# An antibody Fv against a Gynuella sunshinyii lipoprotein

## The starting complex

The target is a putative periplasmic or secreted lipoprotein from Gynuella sunshinyii, possibly a single domain of it.

Target sequence: MAPDYSNDLSARTVGEVMDDNNIEAQVEEDIVASDPIFKDARIRVISHSGKVLIVGQVPEQRLIPIATQIAQKVRKVTSVHNELTVGPKLSAAIKANDSWQAIKVKSRMFTTDNFPSKNINIIVENGIVYLMGRVSKDIAQRAGQIASEVGGVQKVVLLFEEPSKL

Starting Fv: VH: EVQLVESGAEVVKPGASVKMSCKASGYTFTGYIMHWIKQTPGQGLEWIGAIFPKNGLTSYTQKFKVKATLTSDKSSSTAYMQLSSLTSEDSAVYFCARLPSGDRDRSSYWGQGTSVTVSS VL: DIVMTQSPASLTVSLGQRATISCRASKSEFYSSNWDLHWYQQRPGQPPKLLIYLISKLASGVPARFNGSGSGTDFTLNIHPVEEEDAATYYCQHDFYVPITFGSGTKLEIK

The predicted pose of the binder on its target:
Amino acid sequence: MAPDYSNDLSARTVGEVMDDNNIEAQVEEDIVASDPIFKDARIRVISHSGKVLIVGQVPEQRLIPIATQIAQKVRKVTSVHNELTVGPKLSAAIKANDSWQAIKVKSRMFTTDNFPSKNINIIVENGIVYLMGRVSKDIAQRAGQIASEVGGVQKVVLLFEEPSKL
Amino acid sequence: EVQLVESGAEVVKPGASVKMSCKASGYTFTGYIMHWIKQTPGQGLEWIGAIFPKNGLTSYTQKFKVKATLTSDKSSSTAYMQLSSLTSEDSAVYFCARLPSGDRDRSSYWGQGTSVTVSS
Amino acid sequence: DIVMTQSPASLTVSLGQRATISCRASKSEFYSSNWDLHWYQQRPGQPPKLLIYLISKLASGVPARFNGSGSGTDFTLNIHPVEEEDAATYYCQHDFYVPITFGSGTKLEIK
Repeated sequence: MAPDYSNDLSARTVGEVMDDNNIEAQVEEDIVASDPIFKDARIRVISHSGKVLIVGQVPEQRLIPIATQIAQKVRKVTSVHNELTVGPKLSAAIKANDSWQAIKVKSRMFTTDNFPSKNINIIVENGIVYLMGRVSKDIAQRAGQIASEVGGVQKVVLLFEEPSKL
Repeated sequence: EVQLVESGAEVVKPGASVKMSCKASGYTFTGYIMHWIKQTPGQGLEWIGAIFPKNGLTSYTQKFKVKATLTSDKSSSTAYMQLSSLTSEDSAVYFCARLPSGDRDRSSYWGQGTSVTVSS
Repeated sequence: DIVMTQSPASLTVSLGQRATISCRASKSEFYSSNWDLHWYQQRPGQPPKLLIYLISKLASGVPARFNGSGSGTDFTLNIHPVEEEDAATYYCQHDFYVPITFGSGTKLEIK
């Protein structure tokens, strides 16, 4: 049994990580199964503690709310943040640059003194940095500031939840 | 007193491989991106790629994706670059470097360079 | 890839005068207005040394006679007054879009 009785209320348990992995897979599968036009889309699904982020590109505006409705029906999903845009799938060059930006943000957070970088998921899609995790309001604001100061980062979206307060 | 110390010069034959090292000291090795840059006379500076030692993620210029392999060893604070299938066009000086990445990076740190000569 | 075009390729300047070096970035395939643009000095037989980071900020220990400026895709390094130790090759470099690229270099000579 994993030592998941930590005092760190920001860390996910092994069970929460497994639930998030299952949510990601189920949402992605259900979206693709819902309409064959999604084969022409780029869809990335990330879940942290049941909070779901959907990013990518779809060929038509009407598909955006459909993806949200599908994700909301999956077990243990607590909220859905749909950041899909209408347009062509990202080129390999843009995807490579997104990965480069994610590396830079991760390095900056890791080297920041007294900062719980391990509790923050960093997702970069089409030049936009999304931050997810279970952290205090103060840490969330600091995370946004740190990410915004990294070279080449233009936009940061905060998608944090607070740890259990009581 | 950040220091990057590279391995010594290499003279090799075409078709061989070389593996050079860059030992870092004076900072938290795993937290900073390590870059590799090629310098040839008359051609200036070419970025080969970079590695983030904490998790081993890499990024490369397309032309070097097959030529170069970047690795690191956290326990020795050492970054490595292997160049394969060497030709005379690979004769150059190769630098490892820690480059600026944002508002608070006021310095760069460069190794002394590893000279590679490919001779027939 | 972003191509960094430097001019001039070489430049001869009298002691005490102004040296001006230009760097222009191509516009291909970038989606951000923020430029991570840096300037380096390299003396023969030495690695490059950072002079200016983020267009206009002085690196640690760099004297104020070095000045960086620019906007859009056009950037300038000014050295005034030029001193004898400034004889070197100067490179611009971006880290806005991968792959990172350097300018072709400008050799500064003092007469």

All structures and binding outcomes here are computed predictions, with no measurements behind them. Numbering is sequential along each chain, and residues labelled heavy or light belong to the antibody.

The Fv sits along a target helix. Heavy I33, H35, W47, A50 and S59 surround target W100, together with light D95, V98 and I100. Heavy F52 and K54 lie farther along the helix, toward target F110, while the light chain reaches target N97 and the loop around G151.

## The W100 pocket and its rim

The first design combines heavy I33S and light S32D. Heavy I33 packs against target W100, I103, K104 and S107, whereas light S32 only grazes target Q154. Carrying both mutations, the Fv is probably a weaker binder than the starting design. Heavy S33 just brushes target I103, light D32 has no steady partner, and the pose shifts. Serine is likely too small to fill the space against the helix.

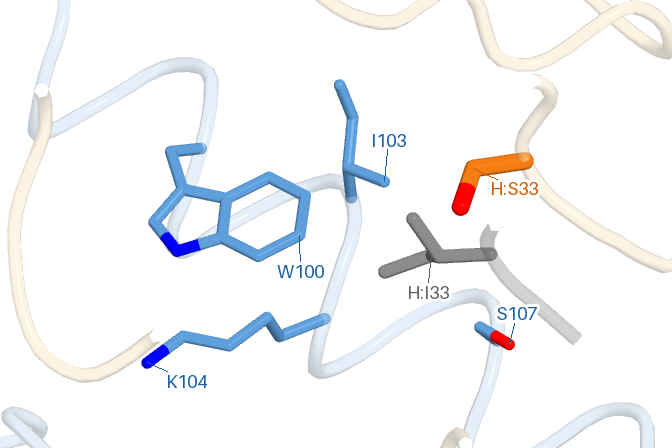
Heavy I33S, with the old side chain in gray, the new one in orange, and target W100, I103, K104 and S107 in blue. Dashes in these pictures mark polar contacts in a single prediction; the description keeps to bonds found in a majority of the models.

Heavy G31D comes with light Y97E. The glycine's backbone hydrogen-bonds to target S107, and the tyrosine rests on target N97. The prediction is a loss in affinity. Heavy D31 keeps the bond and adds packing on target F110, but light E97 hardly reaches N97, so losing the ring may be the cost.

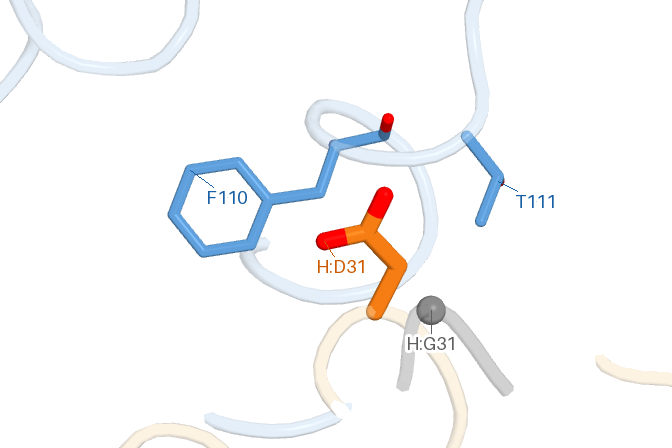
Heavy G31D with target F110 and T111.

Heavy D105K and light D95K reverse two charges. Heavy D105 has no steady contact, while light D95 hydrogen-bonds to target W100 and forms a salt bridge with target K104. In predicted binding, the current lead has a large advantage. The variant cannot be placed reliably, plausibly because light K95 would face another positive charge.

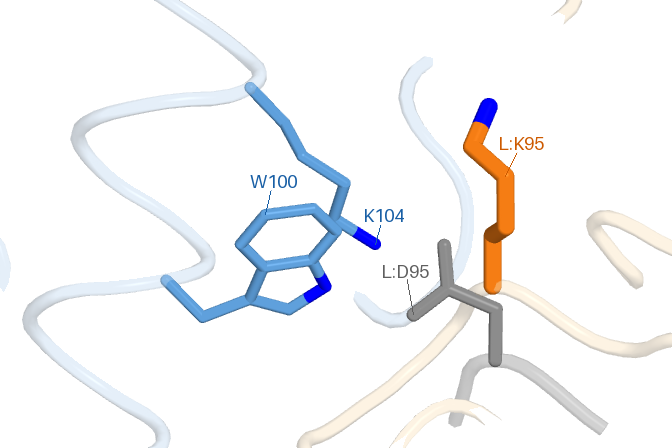
Light D95K with target W100 and K104.

## Heavy CDR3 and the light-chain edge

The next design pairs heavy G102D with light F96L. The glycine lies at the margin of target R108, and the phenylalanine skims target N97, Q101 and G152. Versus the current lead, this is probably an equally good binder. Heavy D102 forms a salt bridge with R108, and light L96 packs on target G151. A peripheral ion pair may repay little more than the cost of shedding its water.

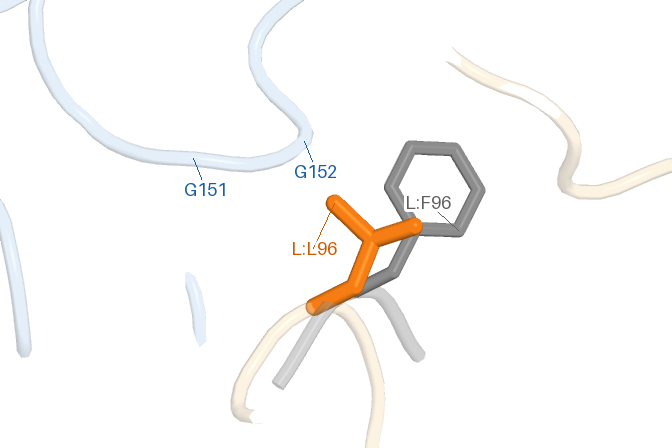
Light F96L with target G151 and G152.

Heavy G102S changes the same glycine, alongside light Y31D, which removes a tyrosine that hydrogen-bonds to target N97 and packs on G127. If tested, this design should come out level with the current lead. Light D31 merely grazes target Q154, but heavy S102 hydrogen-bonds to target R108 and heavy R104 pairs with target E149. Gains and losses may cancel.

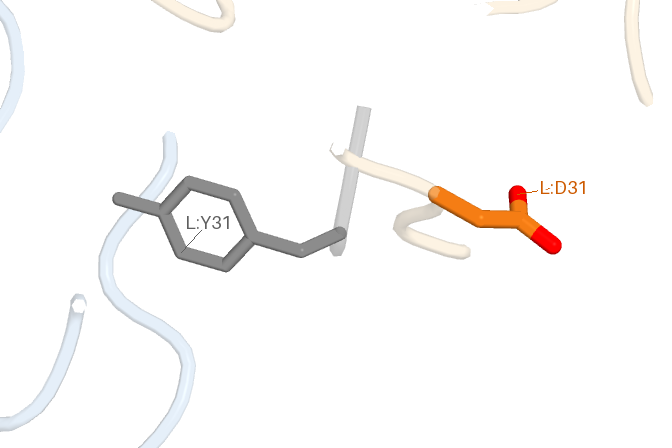
Light Y31D, with the old binder laid onto the new pose and no target residue near enough to draw.

Heavy Y32I replaces a ring lying on target T111, and light N34Y replaces a residue that brushes target V153 and Q154. With these mutations, the target is expected to find the Fv a looser partner. Heavy I32 still packs on T111, and light Y34 skims target G151 and G152. The contacts offer no clear explanation.

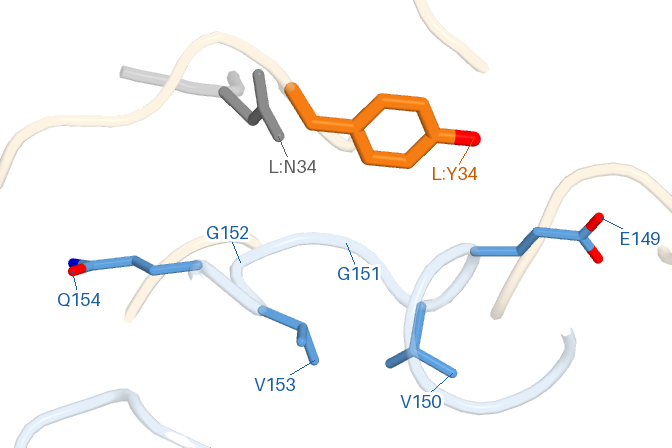
Light N34Y beside the target segment from E149 to Q154.

Heavy S101A and D103Y alter two residues that only graze target R108. Carrying them, the Fv probably binds no differently from the current lead. Heavy A101 remains marginal and heavy Y103 packs on target E149, but heavy W47 and light D95 lose packing on target W100, perhaps offsetting the gain.

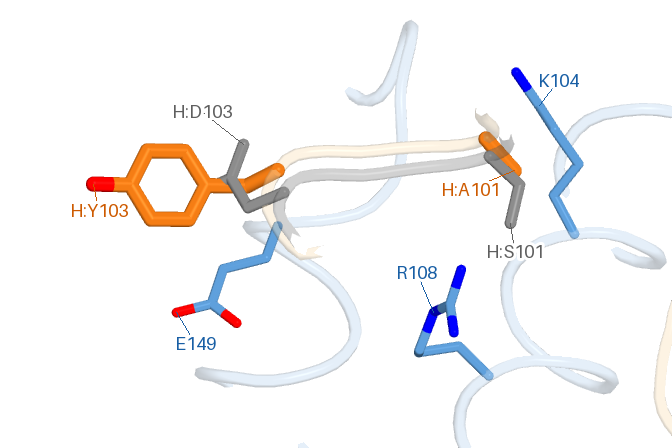
Heavy S101A and D103Y with target K104, R108 and E149.

## Along the target helix

Heavy F52S removes a ring spanning target I103, K106 and S107, and heavy G102Y enlarges the glycine near target R108. The likely result is a large loss in affinity. No dependable pose emerges. Lost aromatic packing, crowding by the tyrosine, or both could be responsible.

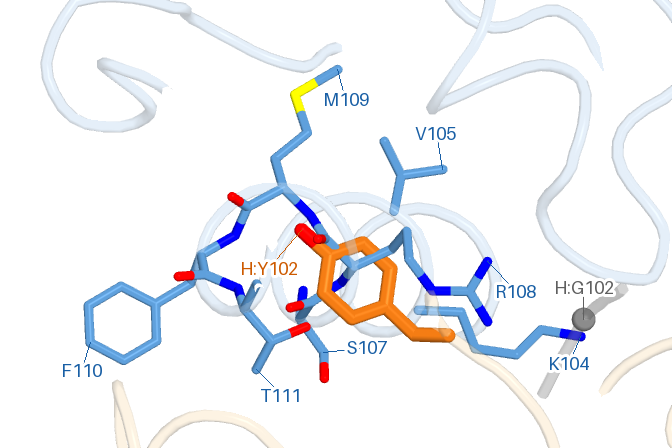
Heavy G102Y, with the variant laid onto the earlier design's pose beside target residues including K104, S107, R108 and T111.

Heavy Y32K changes the tyrosine on target T111, while light D95E lengthens the aspartate that engages target W100 and K104. The binding prediction favors the current lead by a wide margin. Heavy K32 still meets T111, but light E95 keeps only backbone hydrogen bonds, losing the salt bridge. The site appears to need aspartate's length as well as its charge, although the lysine may contribute.

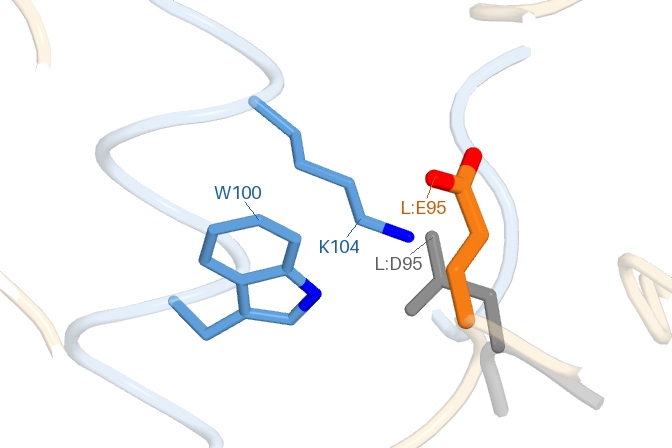
Light D95E with target W100 and K104.

Light D95Y replaces that same aspartate, this time with heavy G102Q beside target R108. Versus the current lead, the variant is probably much the weaker binder. Heavy Q102 packs on target R108 and V150. Light Y95 packs on target W100 and K104 but lacks the salt bridge and the hydrogen bond to W100, suggesting that bulk cannot replace this polar pairing.

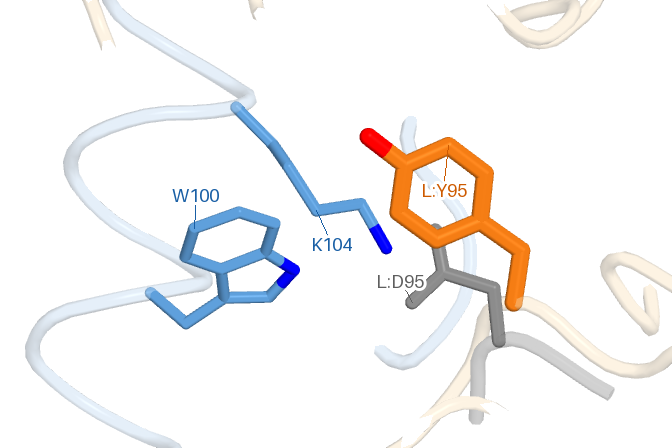
Light D95Y with target W100 and K104.

Heavy S101L and light F96Y change residues with only glancing contacts, the serine to target R108 and the phenylalanine to target N97, Q101 and G152. If tested, this design should come out ahead, and it becomes the current lead. Heavy L101 packs on target K104 and R108, and light Y96 settles on G152. Leucine plausibly suits the long hydrocarbon stems of those basic side chains, though either mutation could supply the gain.

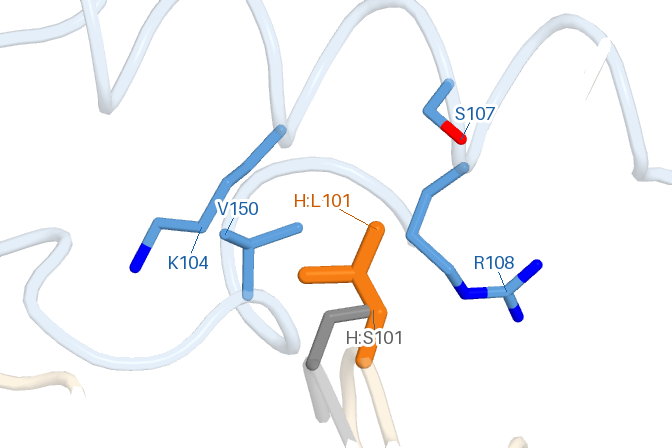
Heavy S101L with target K104, S107, R108 and V150.

## The surrounding loops

On this new background, heavy N55D changes a residue just short of target K106, and heavy G102P replaces the glycine skirting target R108 and E149. The target is predicted to find this Fv a tighter partner, so both mutations carry forward. Heavy D55 forms a salt bridge with K106, and the backbone of heavy P102 hydrogen-bonds to R108, although heavy L101 loses its packing on target K104 and R108. Charge pairing and a stiffer loop may each help.

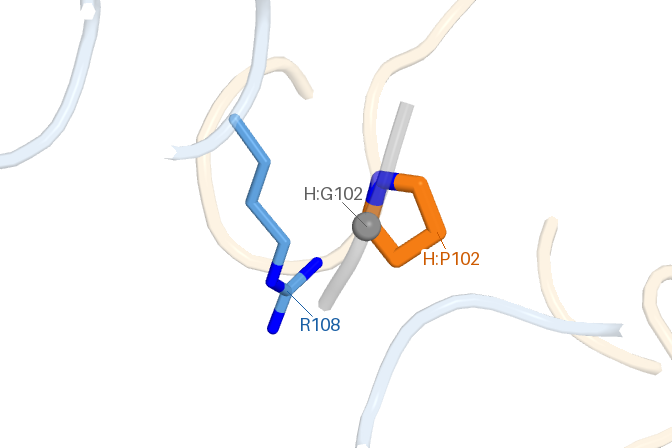
Heavy G102P near target R108, with the old binder laid onto the new pose.

Heavy G31D returns, now with light V98H. The glycine's backbone bonds to target S107, and the valine packs on target A96, N97 and W100. Carrying this pair, the Fv is probably a stronger binder, and it becomes the current lead. Light H98 keeps the valine's contacts, heavy D31 and F52 gain packing on target F110, and heavy W47 again meets W100. Closer packing may explain the gain, but G31D also appeared in a design predicted to be weaker, so its own contribution is uncertain.

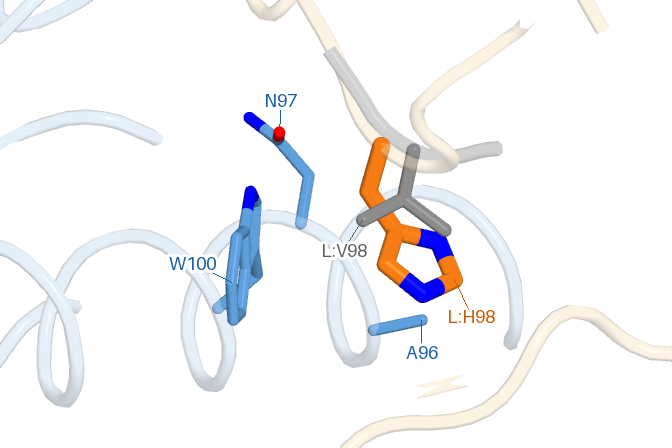
Light V98H with target A96, N97 and W100.

Heavy I33W enlarges the isoleucine against target W100, I103, K104 and S107, and light Y31W enlarges a tyrosine now resting on target Q154. The prediction is a steep drop in affinity. Light W31 keeps its contact. Heavy W33 hydrogen-bonds to S107 but loses K104, while heavy D31 loses its bond to S107 and heavy F52 leaves target K106 and F110. The bulky ring at heavy 33 probably disturbs its neighbors.

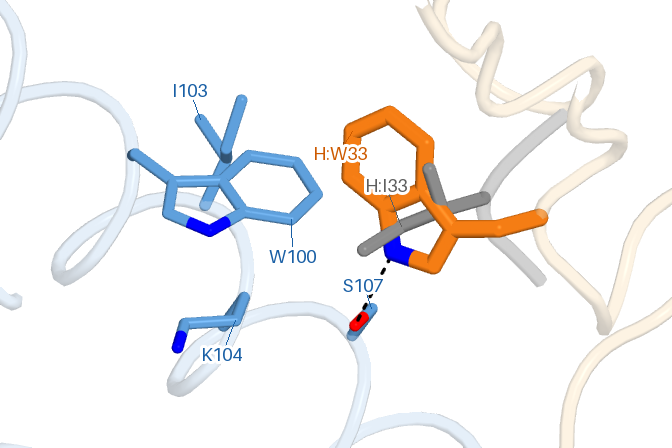
Heavy I33W with target W100, I103, K104 and S107.

Heavy T58S trims a residue that grazes target I103. Heavy R104K replaces an arginine that hydrogen-bonds to target T112 and packs on target R108 despite their like charges. Against the current lead, predicted binding is a tie. Heavy S58 stays marginal, while heavy K104 packs on target R108 and T111 and bonds to the T111 backbone, apparently an even exchange.

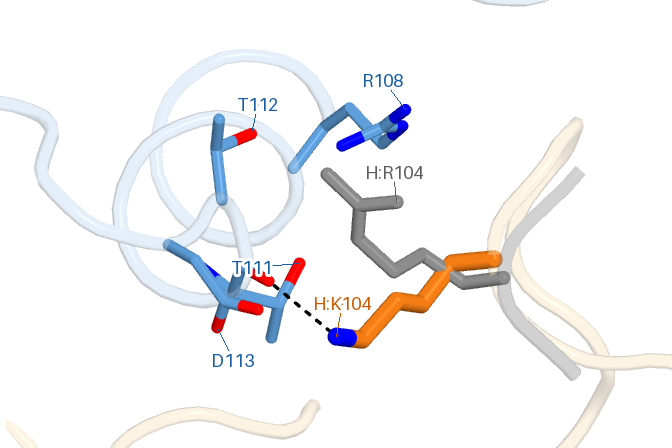
Heavy R104K with target R108, T111, T112 and D113.

Heavy Y32W and H35Y enlarge the rings touching target T111 and W100, respectively. Versus the current lead, this is probably an equally good binder, and the lead is retained. Both new rings keep those partners, suggesting room for larger aromatics but little reward.

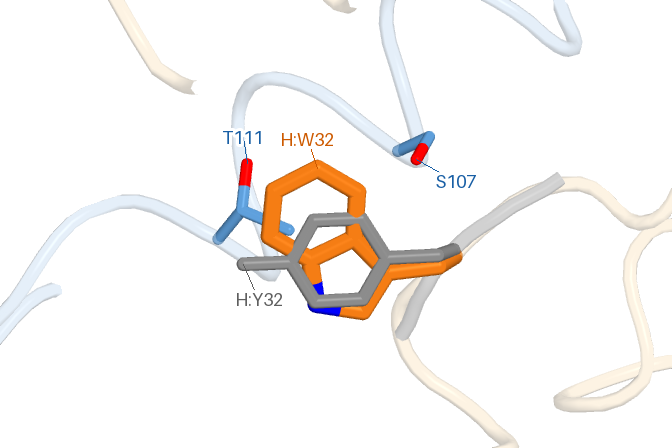
Heavy Y32W with target S107 and T111.

## The final complex

The best design carries heavy G31D, N55D, S101L and G102P with light F96Y and V98H. It is predicted to bind far better than the starting Fv, with a confidently modelled interface.

Final Fv: VH: EVQLVESGAEVVKPGASVKMSCKASGYTFTDYIMHWIKQTPGQGLEWIGAIFPKDGLTSYTQKFKVKATLTSDKSSSTAYMQLSSLTSEDSAVYFCARLPLPDRDRSSYWGQGTSVTVSS VL: DIVMTQSPASLTVSLGQRATISCRASKSEFYSSNWDLHWYQQRPGQPPKLLIYLISKLASGVPARFNGSGSGTDFTLNIHPVEEEDAATYYCQHDYYHPITFGSGTKLEIK

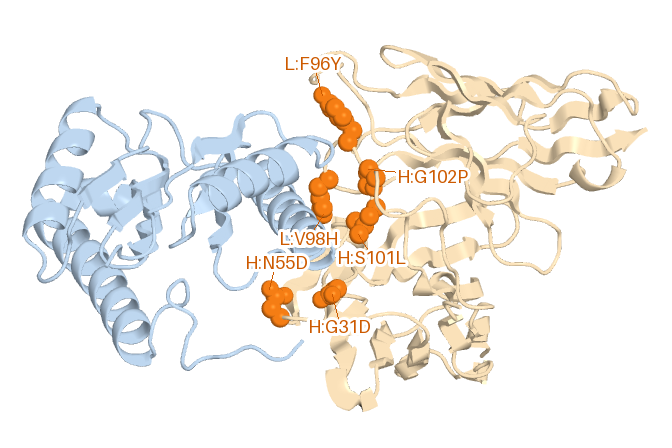
The final complex, with the target in pale blue, the binder in pale orange and side chains that differ from the start as orange spheres.

## What the target wants

The predictions favor a snug pocket around target W100, with medium-sized, hydrophobic isoleucine at heavy 33 and aspartate at light 95 pairing with target K104. They also favor keeping rings at heavy 52, heavy 32 and light 97, against target K106 to F110, T111 and N97, respectively.

At the rim, the favored combination has aspartate at heavy 55 facing target K106, aspartate at heavy 31 by target F110, leucine and proline at heavy 101 and 102, and tyrosine and histidine at light 96 and 98. Mutations always came in pairs, so individual credit remains an inference.

The predictions argue against replacing light D95, even with glutamate, against making heavy 33 much smaller or larger, and against serine at heavy 52. An added contact near target R108 or E149 does not by itself ensure better predicted binding.